# Fitting an antibody to a nuclear transport factor 2 family protein

This site on a nuclear transport factor 2 family protein from Pseudomonadota mixes aromatic and aliphatic side chains with lysines and an aspartate. A binder faces the problem of covering greasy surface while leaving polar groups with water or a hydrogen-bond partner. Every structure and outcome here comes from computation, and none has been measured in an experiment.

Target: MQRTVHDYLKALEAGDADKAASLFIPDGWVESPFLGRLPVRQFIKKVAESSKGTKLTVHDVLVSAEGHLRAVAYYLYDWRLKDGSRVAFDCADVFNFDPSSGRIQSIVLVYDTHPVRGVVESKYP

Starting antibody Fv: VH: EVQLVESGGGLVQPGGSLRLSCAASGFTSSLYVWHWVRQAPGKGLEWVASIFPLFDVTSYADSVKGRFTISADTSKNTAYLQMNSLRAEDTAVYYCARTPNALTPLRNALVYWGQGTLVTVSS VL: DIQMTQSPSSLSASVGDRVTITCRASQSIYNYLAWYQQKPGKAPKLLIYSASSLQSGVPSRFSGSRSGTDFTLTISSLQPEDFATYYCQQGYRSVTDLTFGQGTKVEIK

A model of the two together, with the target as the first chain:
């Protein structure tokens, strides 16, 4: 699980849709608050086309205390948009794994929004 | 404060075309989601179209699919609605609405609204 | 598509009354629900987002709540400036897939 999470994050950072897709089962998907649920290859393509450069800094990879085939990647997403602007935010992506293959079945993307935290005002104009 | 100003409304015959513009003040970003919402006289609000420029994703109400095209020019901080094959039932005030940065929890709500522009489709 | 059904279609109330407006979604939309106020001749104004979060600058007499697929806008003590039509709006599936309720007209006696 943990190695697959790191390999996915490297593929996401590189915009490598083929590598990312190889880590999923054929019907694997990613769900994001922006685009909804998409097949993994389509999701990586959309993200890569929106970016002039992406850097991911992994904080931790967490696993289920209940023994579920589930991991959480906790990382900083530093995103240079194709319009030239730059944004950065922490993510907590929830990975669910297929028990028969050990490949990724799905990812639910969760990220930190700061408009109400007080100390990081105007982080998102 | 962000201000949205619509323009391009007017009187047009059935089958005609109009192009609406919505210019925003302040910062521009591909992270802003643009919407058109219309209101026929004496009726409620009807969502018409949306564009998320960052991902080049558009969406349309069934009533306008194939006839209307939404677009945005992020460098000009402006969204557009091209309306073709207009019908009498398209008669409405057309509001432009926009989100703040889509990274915020407000991304699914219409935070900023223009004053509206009237489109009348009549013989 | 997700349908949003508002009730009542209109109501009359006195200044100081507690007013409740209901919006029902045709399927689960979690908390992806917003409330708007629209006065005659004016653009709508956002009141509540995420079902229960009060938008900046909106008076605290406005509140929102959720029970399953039922959503409620409450005005705790109606004021003269609250004469308006109120709309709910869902944005569940994506940022580009929106539906409005039919509206509720609030008249002040």
């Amino acid at each position: 699980m943990q190695r697959t999470v790191h390999d996915y994050l490297k593929a996401l950072e590189a915009g490598d849709a083929d590598k990312a897709a190889s880590l999923f089962i054929p019907d694997g998907w990613v769900e994001s608050p922006f685009l909804g649920r998409l097949p993994v290859r389509q999701f990586i393509k959309k993200v890569a086309e929106s970016s002039k450069g992406t850097k991911l800094t992994v904080h931790d990879v967490l696993v289920s205390a209940e023994g579920h085939l589930r991991a959480v990647a906790y990382y900083l997403y530093d995103w240079r948009l194709k319009d030239g602007s730059r944004v950065a935010f922490d993510c907590a992506d929830v990975f669910n794994f297929d028990p028969s293959s050990g490949r990724i079945q799905s990812i639910v993307l969760v990220y930190d929004t700061h408009p109400v935290r007080g100390v990081v005002e105007s982080k998102y104009p | 404060e962000v201000q949205l100003v619509e323009s391009g409304g007017g009187l047009v015959q059935p089958g005609g075309s109009l192009r609406l513009s919505c210019a925003a003040s302040g910062f521009t970003s591909s992270l802003y989601v643009w919407h058109w919402v219309r209101q026929a006289p004496g009726k409620g609000l009807e969502w018409v179209a949306s564009i998320f420029p960052l991902f080049d994703v558009t969406s349309y109400a069934d009533s306008v699919k194939g006839r209307f095209t939404i677009s945005a020019d992020t460098s000009k901080n402006t969204a557009y609605l091209q309306m073709n094959s207009l019908r009498a039932e398209d008669t409405a005030v057309y509001y432009c609405a926009r989100t703040p940065n889509a990274l915020t929890p407000l991304r699914n709500a219409l935070v900023y609204w223009g004053q509206g522009t009237l489109v009348t489709v009549s013989s | 598509d997700i349908q949003m059904t508002q009730s009542p279609s209109s109501l009359s109330a006195s200044v100081g009354d507690r007013v409740t407006i209901t919006c029902r979604a045709s399927q689960s939309i979690y908390n992806y629900l917003a409330w708007y106020q629209q006065k005659p001749g004016k653009a709508p104004k956002l009141l509540i987002y995420s079902a229960s979060s009060l938008q900046s600058g909106v008076p605290s007499r406005f509140s929102g709540s959720r029970s399953g697929t039922d959503f409620t806008l409450t005005i705790s003590s109606l004021q003269p400036e609250d004469f308006a039509t109120y709309y709910c709006q869902q944005g569940y599936r994506s940022v580009t897939d929106l539906t409005f309720g039919q509206g509720t007209k609030v008249e002040i006696k």

Numbering is sequential along each chain. Antibody residues are marked VH or VL, and unmarked residues belong to the target.

At the start, VH Phe55 in CDR-H2 lies against Phe34, Leu35, Lys46, Val47, Ser50 and Trp79, while VH Leu54 meets Ser50, Trp79 and Leu81. From CDR-H3, VH Leu103 reaches Phe34, Val87, Phe89 and Tyr111. Each candidate is made from, and compared with, the best design so far, called the parent.

## VH N101G and A102W

Together, VH N101G and A102W are computed to be strongly unfavorable. In the parent's CDR-H3, VH Asn101 has no stable target contact and VH Ala102 grazes Phe34 and Tyr111. The candidate cannot be placed reliably. Glycine may loosen the loop, or tryptophan may crowd it.

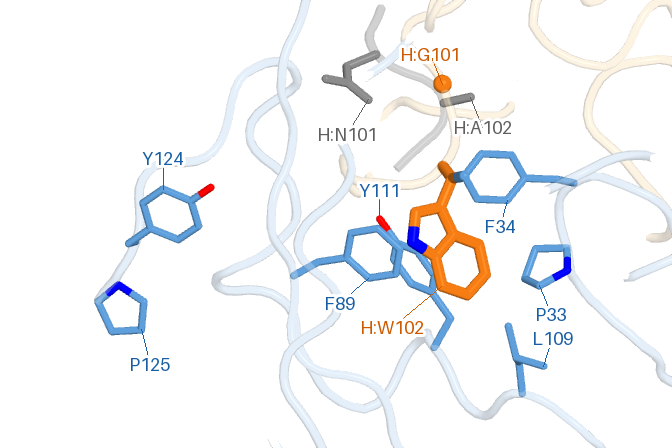
VH N101G and A102W near Pro33, Phe34, Tyr111 and Tyr124, with old side chains gray, new ones orange and target residues blue. Each close-up shows one of several predicted models, with close polar atoms joined by dashes; the discussion ignores those that don't recur across predictions.

## VL V95P

The computed effect of VL V95P is strongly unfavorable. VL Val95, in CDR-L3, lightly touches Pro33 and Phe34, and with proline no dependable complex emerges. Proline restricts the backbone, perhaps in a way this particular parent cannot accommodate.

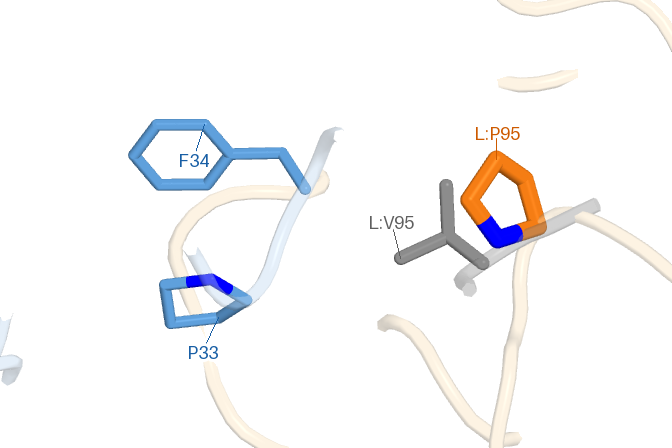
VL V95P beside the target's Pro33 and Phe34.

## VH P105L and VL S94Q

Combining VH P105L with VL S94Q is computed to be about neutral. In CDR-H3, VH Pro105 rests on Thr113, which leucine only brushes. In CDR-L3, VL Ser94 skims Phe34, whereas glutamine settles against Leu35. Loss and gain may cancel, and the starting design remains the parent.

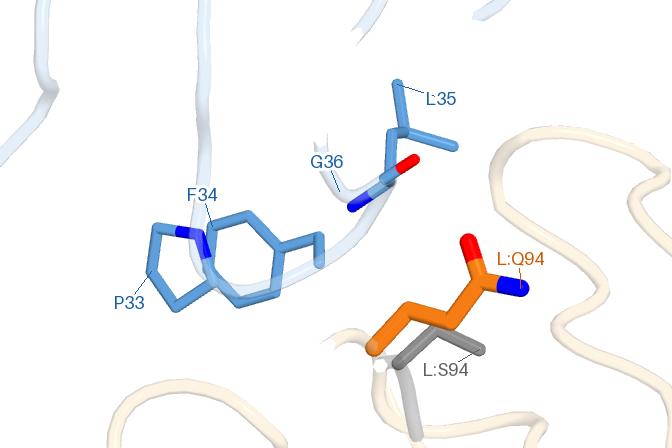
VL S94Q with the target's Pro33, Phe34, Leu35 and Gly36.

## VH D56E and N101F

The candidate carrying VH D56E and N101F is computed to be highly unfavorable. Neither original residue does much at the interface: VH Asp56 in CDR-H2 just reaches Lys46, and VH Asn101 lacks a steady partner. No trustworthy pose results, and the contacts do not explain why.

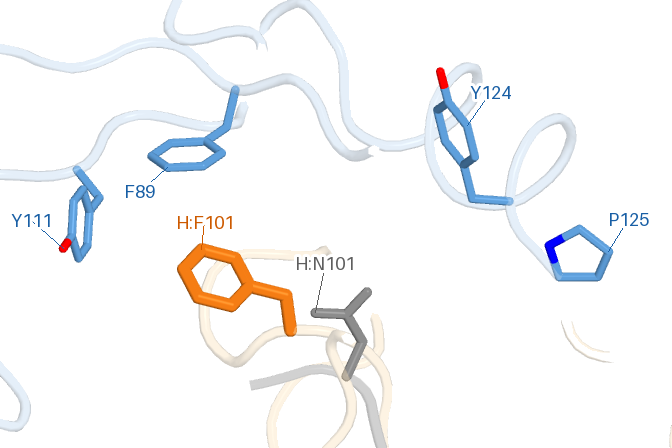
VH N101F with the target's Phe89, Tyr111, Tyr124 and Pro125.

## VH S29Y

VH S29Y is computed to be favorable. This CDR-H1 serine hardly touches Asp83, but tyrosine lies against Tyr124. VH Phe27 also gains Tyr124, VH Leu31 gains Trp79, and VH Tyr32 hydrogen-bonds to the Pro125 backbone. Engaging the target's C-terminal end apparently outweighs two lost contacts, VH Pro105 with Thr113 and VH Arg107 with Pro33. This candidate becomes the parent.

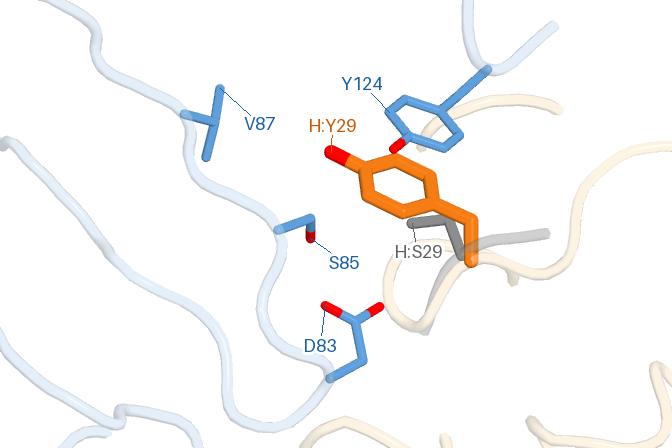
VH S29Y with the target's Asp83, Ser85, Val87 and Tyr124.

## VH L54H

For VH L54H, the computed outcome is strongly unfavorable. Leucine nestles among Ser50, Trp79, Leu81 and Lys82, with a backbone hydrogen bond to Lys82. The histidine candidate has no reliable placement, plausibly because a flat, polar ring fits poorly where leucine's shape suits.

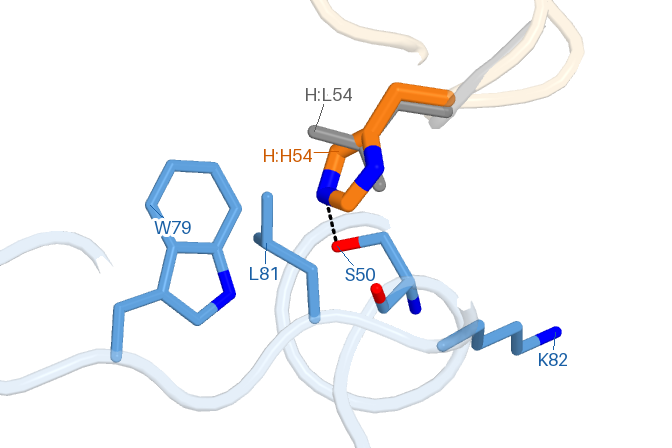
VH L54H among the target's Ser50, Trp79, Leu81 and Lys82.

## VH Y29V and T104L

Pairing VH Y29V with T104L is computed to be very unfavorable. In the parent, VH Tyr29 contacts Tyr124 and VH Thr104 in CDR-H3 contacts Glu121; the candidate's pose is uncertain. Valine may be too short to reach Tyr124, and leucine may suit an acidic neighbor poorly. Either change could be responsible.

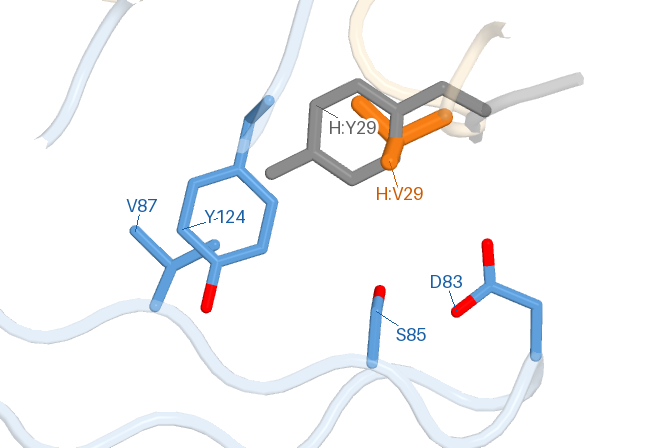
VH Y29V with the target's Asp83, Ser85, Val87 and Tyr124.

## VH F52Y and F55W

Enlarging two CDR-H2 rings through VH F52Y and F55W is computed to be strongly unfavorable. VH Phe52 sits on Phe34, while VH Phe55 fills the space bounded by Phe34, Trp79 and the helix bearing Lys46. No convincing complex is predicted, suggesting too little room for the hydroxyl, the indole or both.

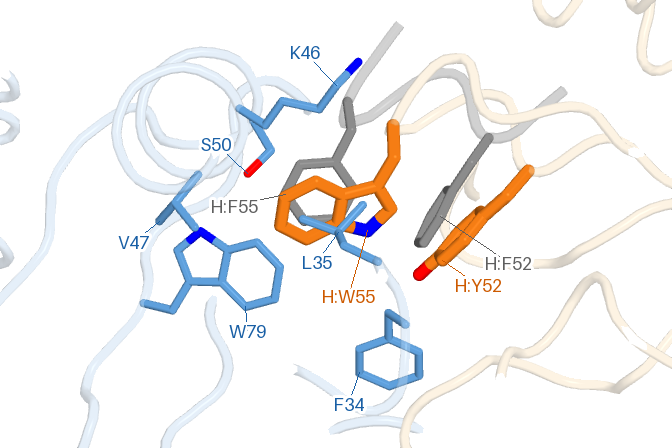
VH F52Y and F55W with the target's Phe34, Leu35, Lys46, Val47, Ser50 and Trp79.

## VH F52L and R98N

VH F52L with R98N gives a highly unfavorable computed result. Leucine keeps the Phe34 contact, but asparagine loses the hydrogen bond from VH Arg98, at the base of CDR-H3, to the Pro125 backbone. The pose shifts: VH Phe27 and VH Tyr29 leave Tyr124, although contacts form with Ser85, Thr113 and Pro33. Losing the long arginine may release the target's end, but the two changes are not separated.

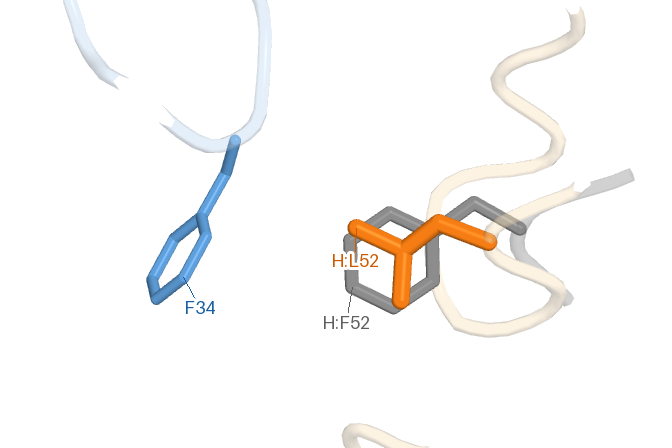
VH F52L beside the target's Phe34.

## VH Y29L and N101H

Jointly, VH Y29L and N101H are computed to be unfavorable. Leucine still meets Tyr124. Histidine presses against Val120 and Tyr124, where asparagine only skimmed Glu121, Tyr124 and Pro125. VH Val2 gains Pro125, while VH Leu31 loses Trp79. These contacts offer no clear explanation, a reminder that added contact need not mean improvement.

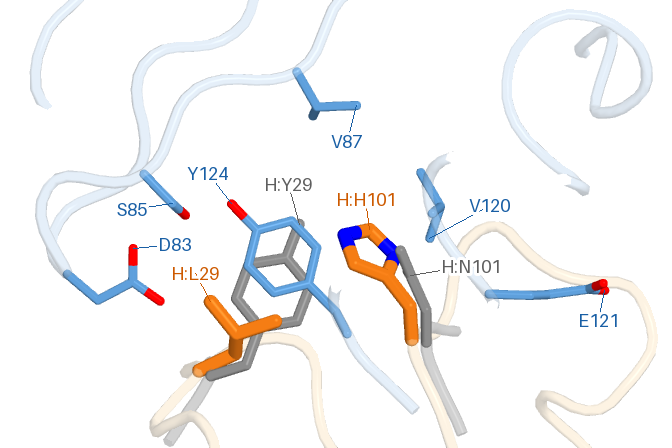
VH Y29L and N101H near the target's Asp83, Val120, Glu121 and Tyr124.

## VH A102V

VH A102V is computed to be unfavorable. Both residues contact Phe34 and make a backbone hydrogen bond to Tyr111. CDR-H3 gains packing against Thr113 and Tyr111, but CDR-H1 loses its Tyr124 contacts and its hydrogen bond to Pro125. The extra bulk may tilt the antibody away from the target's end.

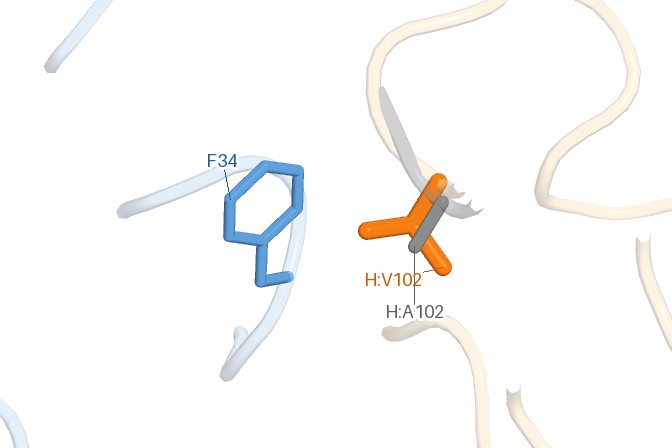
VH A102V beside the target's Phe34.

## VH S30I and VL S94R

The computed effect of VH S30I with VL S94R is favorable. VH Ser30 hydrogen-bonds to Asp83; isoleucine gives up that bonding and spreads across Leu81, Lys82 and Asp83. VL Ser94 rests on Leu35 in this parent, while arginine only brushes Phe34 and Leu35. VH Leu31 loses Trp79, and VH Asp56 loses a backbone hydrogen bond to Lys46. Broader nonpolar packing could explain the gain, though neither change is tested alone. Both carry forward.

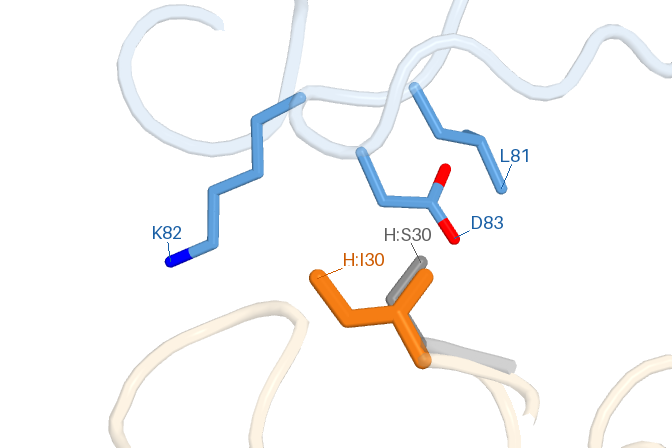
VH S30I with the target's Leu81, Lys82 and Asp83.

## VH L31M and VL V95P

Together, VH L31M and VL V95P are computed to be favorable. Flexible methionine keeps leucine's Leu81 contact and also reaches Phe34. Proline sits against Phe34, which valine only grazed. Since VL V95P alone is strongly unfavorable in the starting design, its effect seems to depend on its surroundings, perhaps VL Arg94 or VH Met31. Both changes enter the parent.

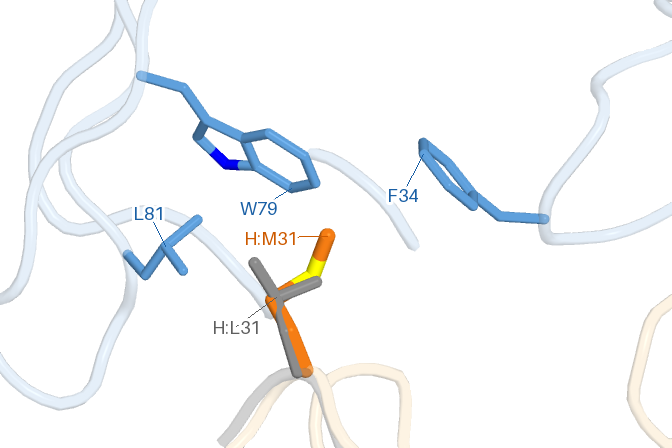
VH L31M with the target's Phe34, Trp79 and Leu81.

## VH F55I

With VH F55I, the candidate is computed to be strongly unfavorable. Phenylalanine spans Phe34, Leu35, Lys46, Ser50 and Trp79, whereas isoleucine yields no dependable pose. A smaller, branched side chain probably cannot reproduce the ring's fit.

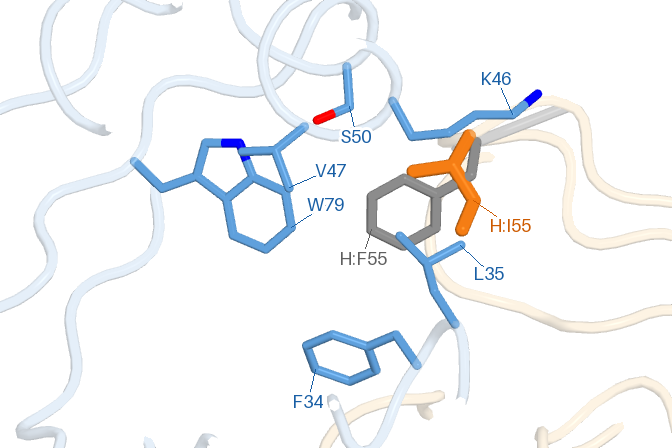
VH F55I laid onto the parent's pose, with the target's Phe34, Leu35, Lys46, Val47, Ser50 and Trp79.

## VH L54I

The isomer swap VH L54I is computed to be highly unfavorable. Isoleucine retains Leu81 but loses Ser50, Trp79 and the backbone hydrogen bond to Lys82. Although VH Met31 gains Trp79, CDR-H1 loses its Tyr124 packing and its hydrogen bond to Pro125. Taken with the histidine result, this suggests that the position needs leucine's shape, and that hydrophobicity alone is not enough.

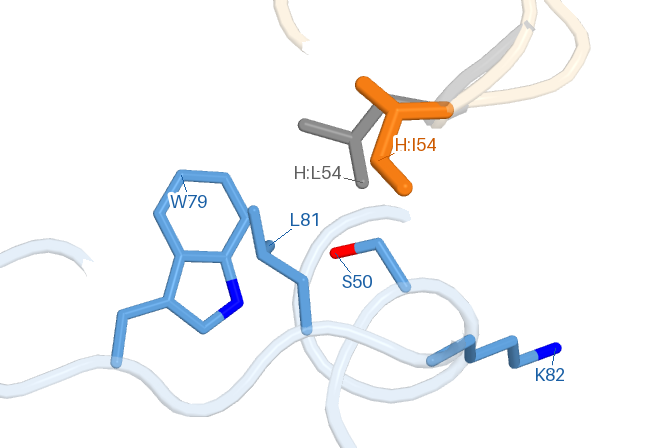
VH L54I among the target's Ser50, Trp79, Leu81 and Lys82.

## The resulting design

The best design carries VH S29Y, S30I and L31M with VL S94R and V95P. It is computed to be far more favorable than the start, and its interface is predicted with confidence.

Final sequence: VH: EVQLVESGGGLVQPGGSLRLSCAASGFTYIMYVWHWVRQAPGKGLEWVASIFPLFDVTSYADSVKGRFTISADTSKNTAYLQMNSLRAEDTAVYYCARTPNALTPLRNALVYWGQGTLVTVSS VL: DIQMTQSPSSLSASVGDRVTITCRASQSIYNYLAWYQQKPGKAPKLLIYSASSLQSGVPSRFSGSRSGTDFTLTISSLQPEDFATYYCQQGYRRPTDLTFGQGTKVEIK

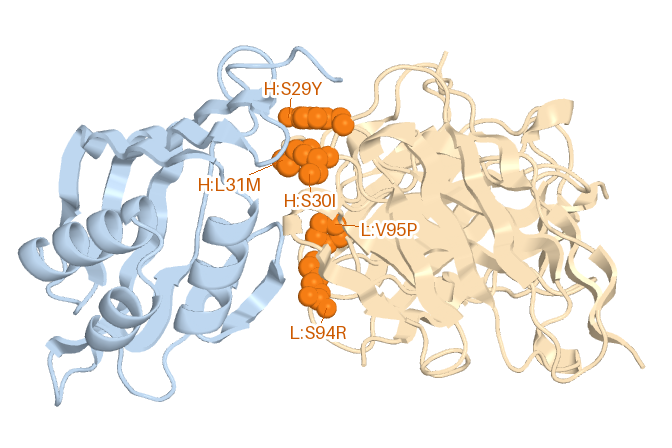
The whole complex, with the target pale blue, the antibody pale orange and side chains that differ from the start as orange spheres.

## What this target wants

The predictions favor a closely fitted nonpolar core. VH Phe52 and VH Phe55 bring aromatic rings to Phe34, VH Leu54 meets Trp79 and Leu81, and VH Leu103, never varied here, covers Val87, Phe89 and Tyr111.

Around that core, they favor tyrosine at VH 29 against Tyr124. As parts of paired changes, they also favor nonpolar side chains at VH 30 and 31 near Leu81 and proline at VL 95 on Phe34, with VL Arg94 ending up against Leu35. Polar residues complete the modelled interface: VH Tyr32 and VH Asn101 hydrogen-bond to the target's C-terminal backbone, and VH Arg107 to Tyr111.

The predictions argue against reshaping VH 54 or 55, enlarging VH Ala102, or adding VL Pro95 without regard to its neighbors. They also disfavor changes that pull CDR-H1 off Tyr124, even when new contacts appear elsewhere.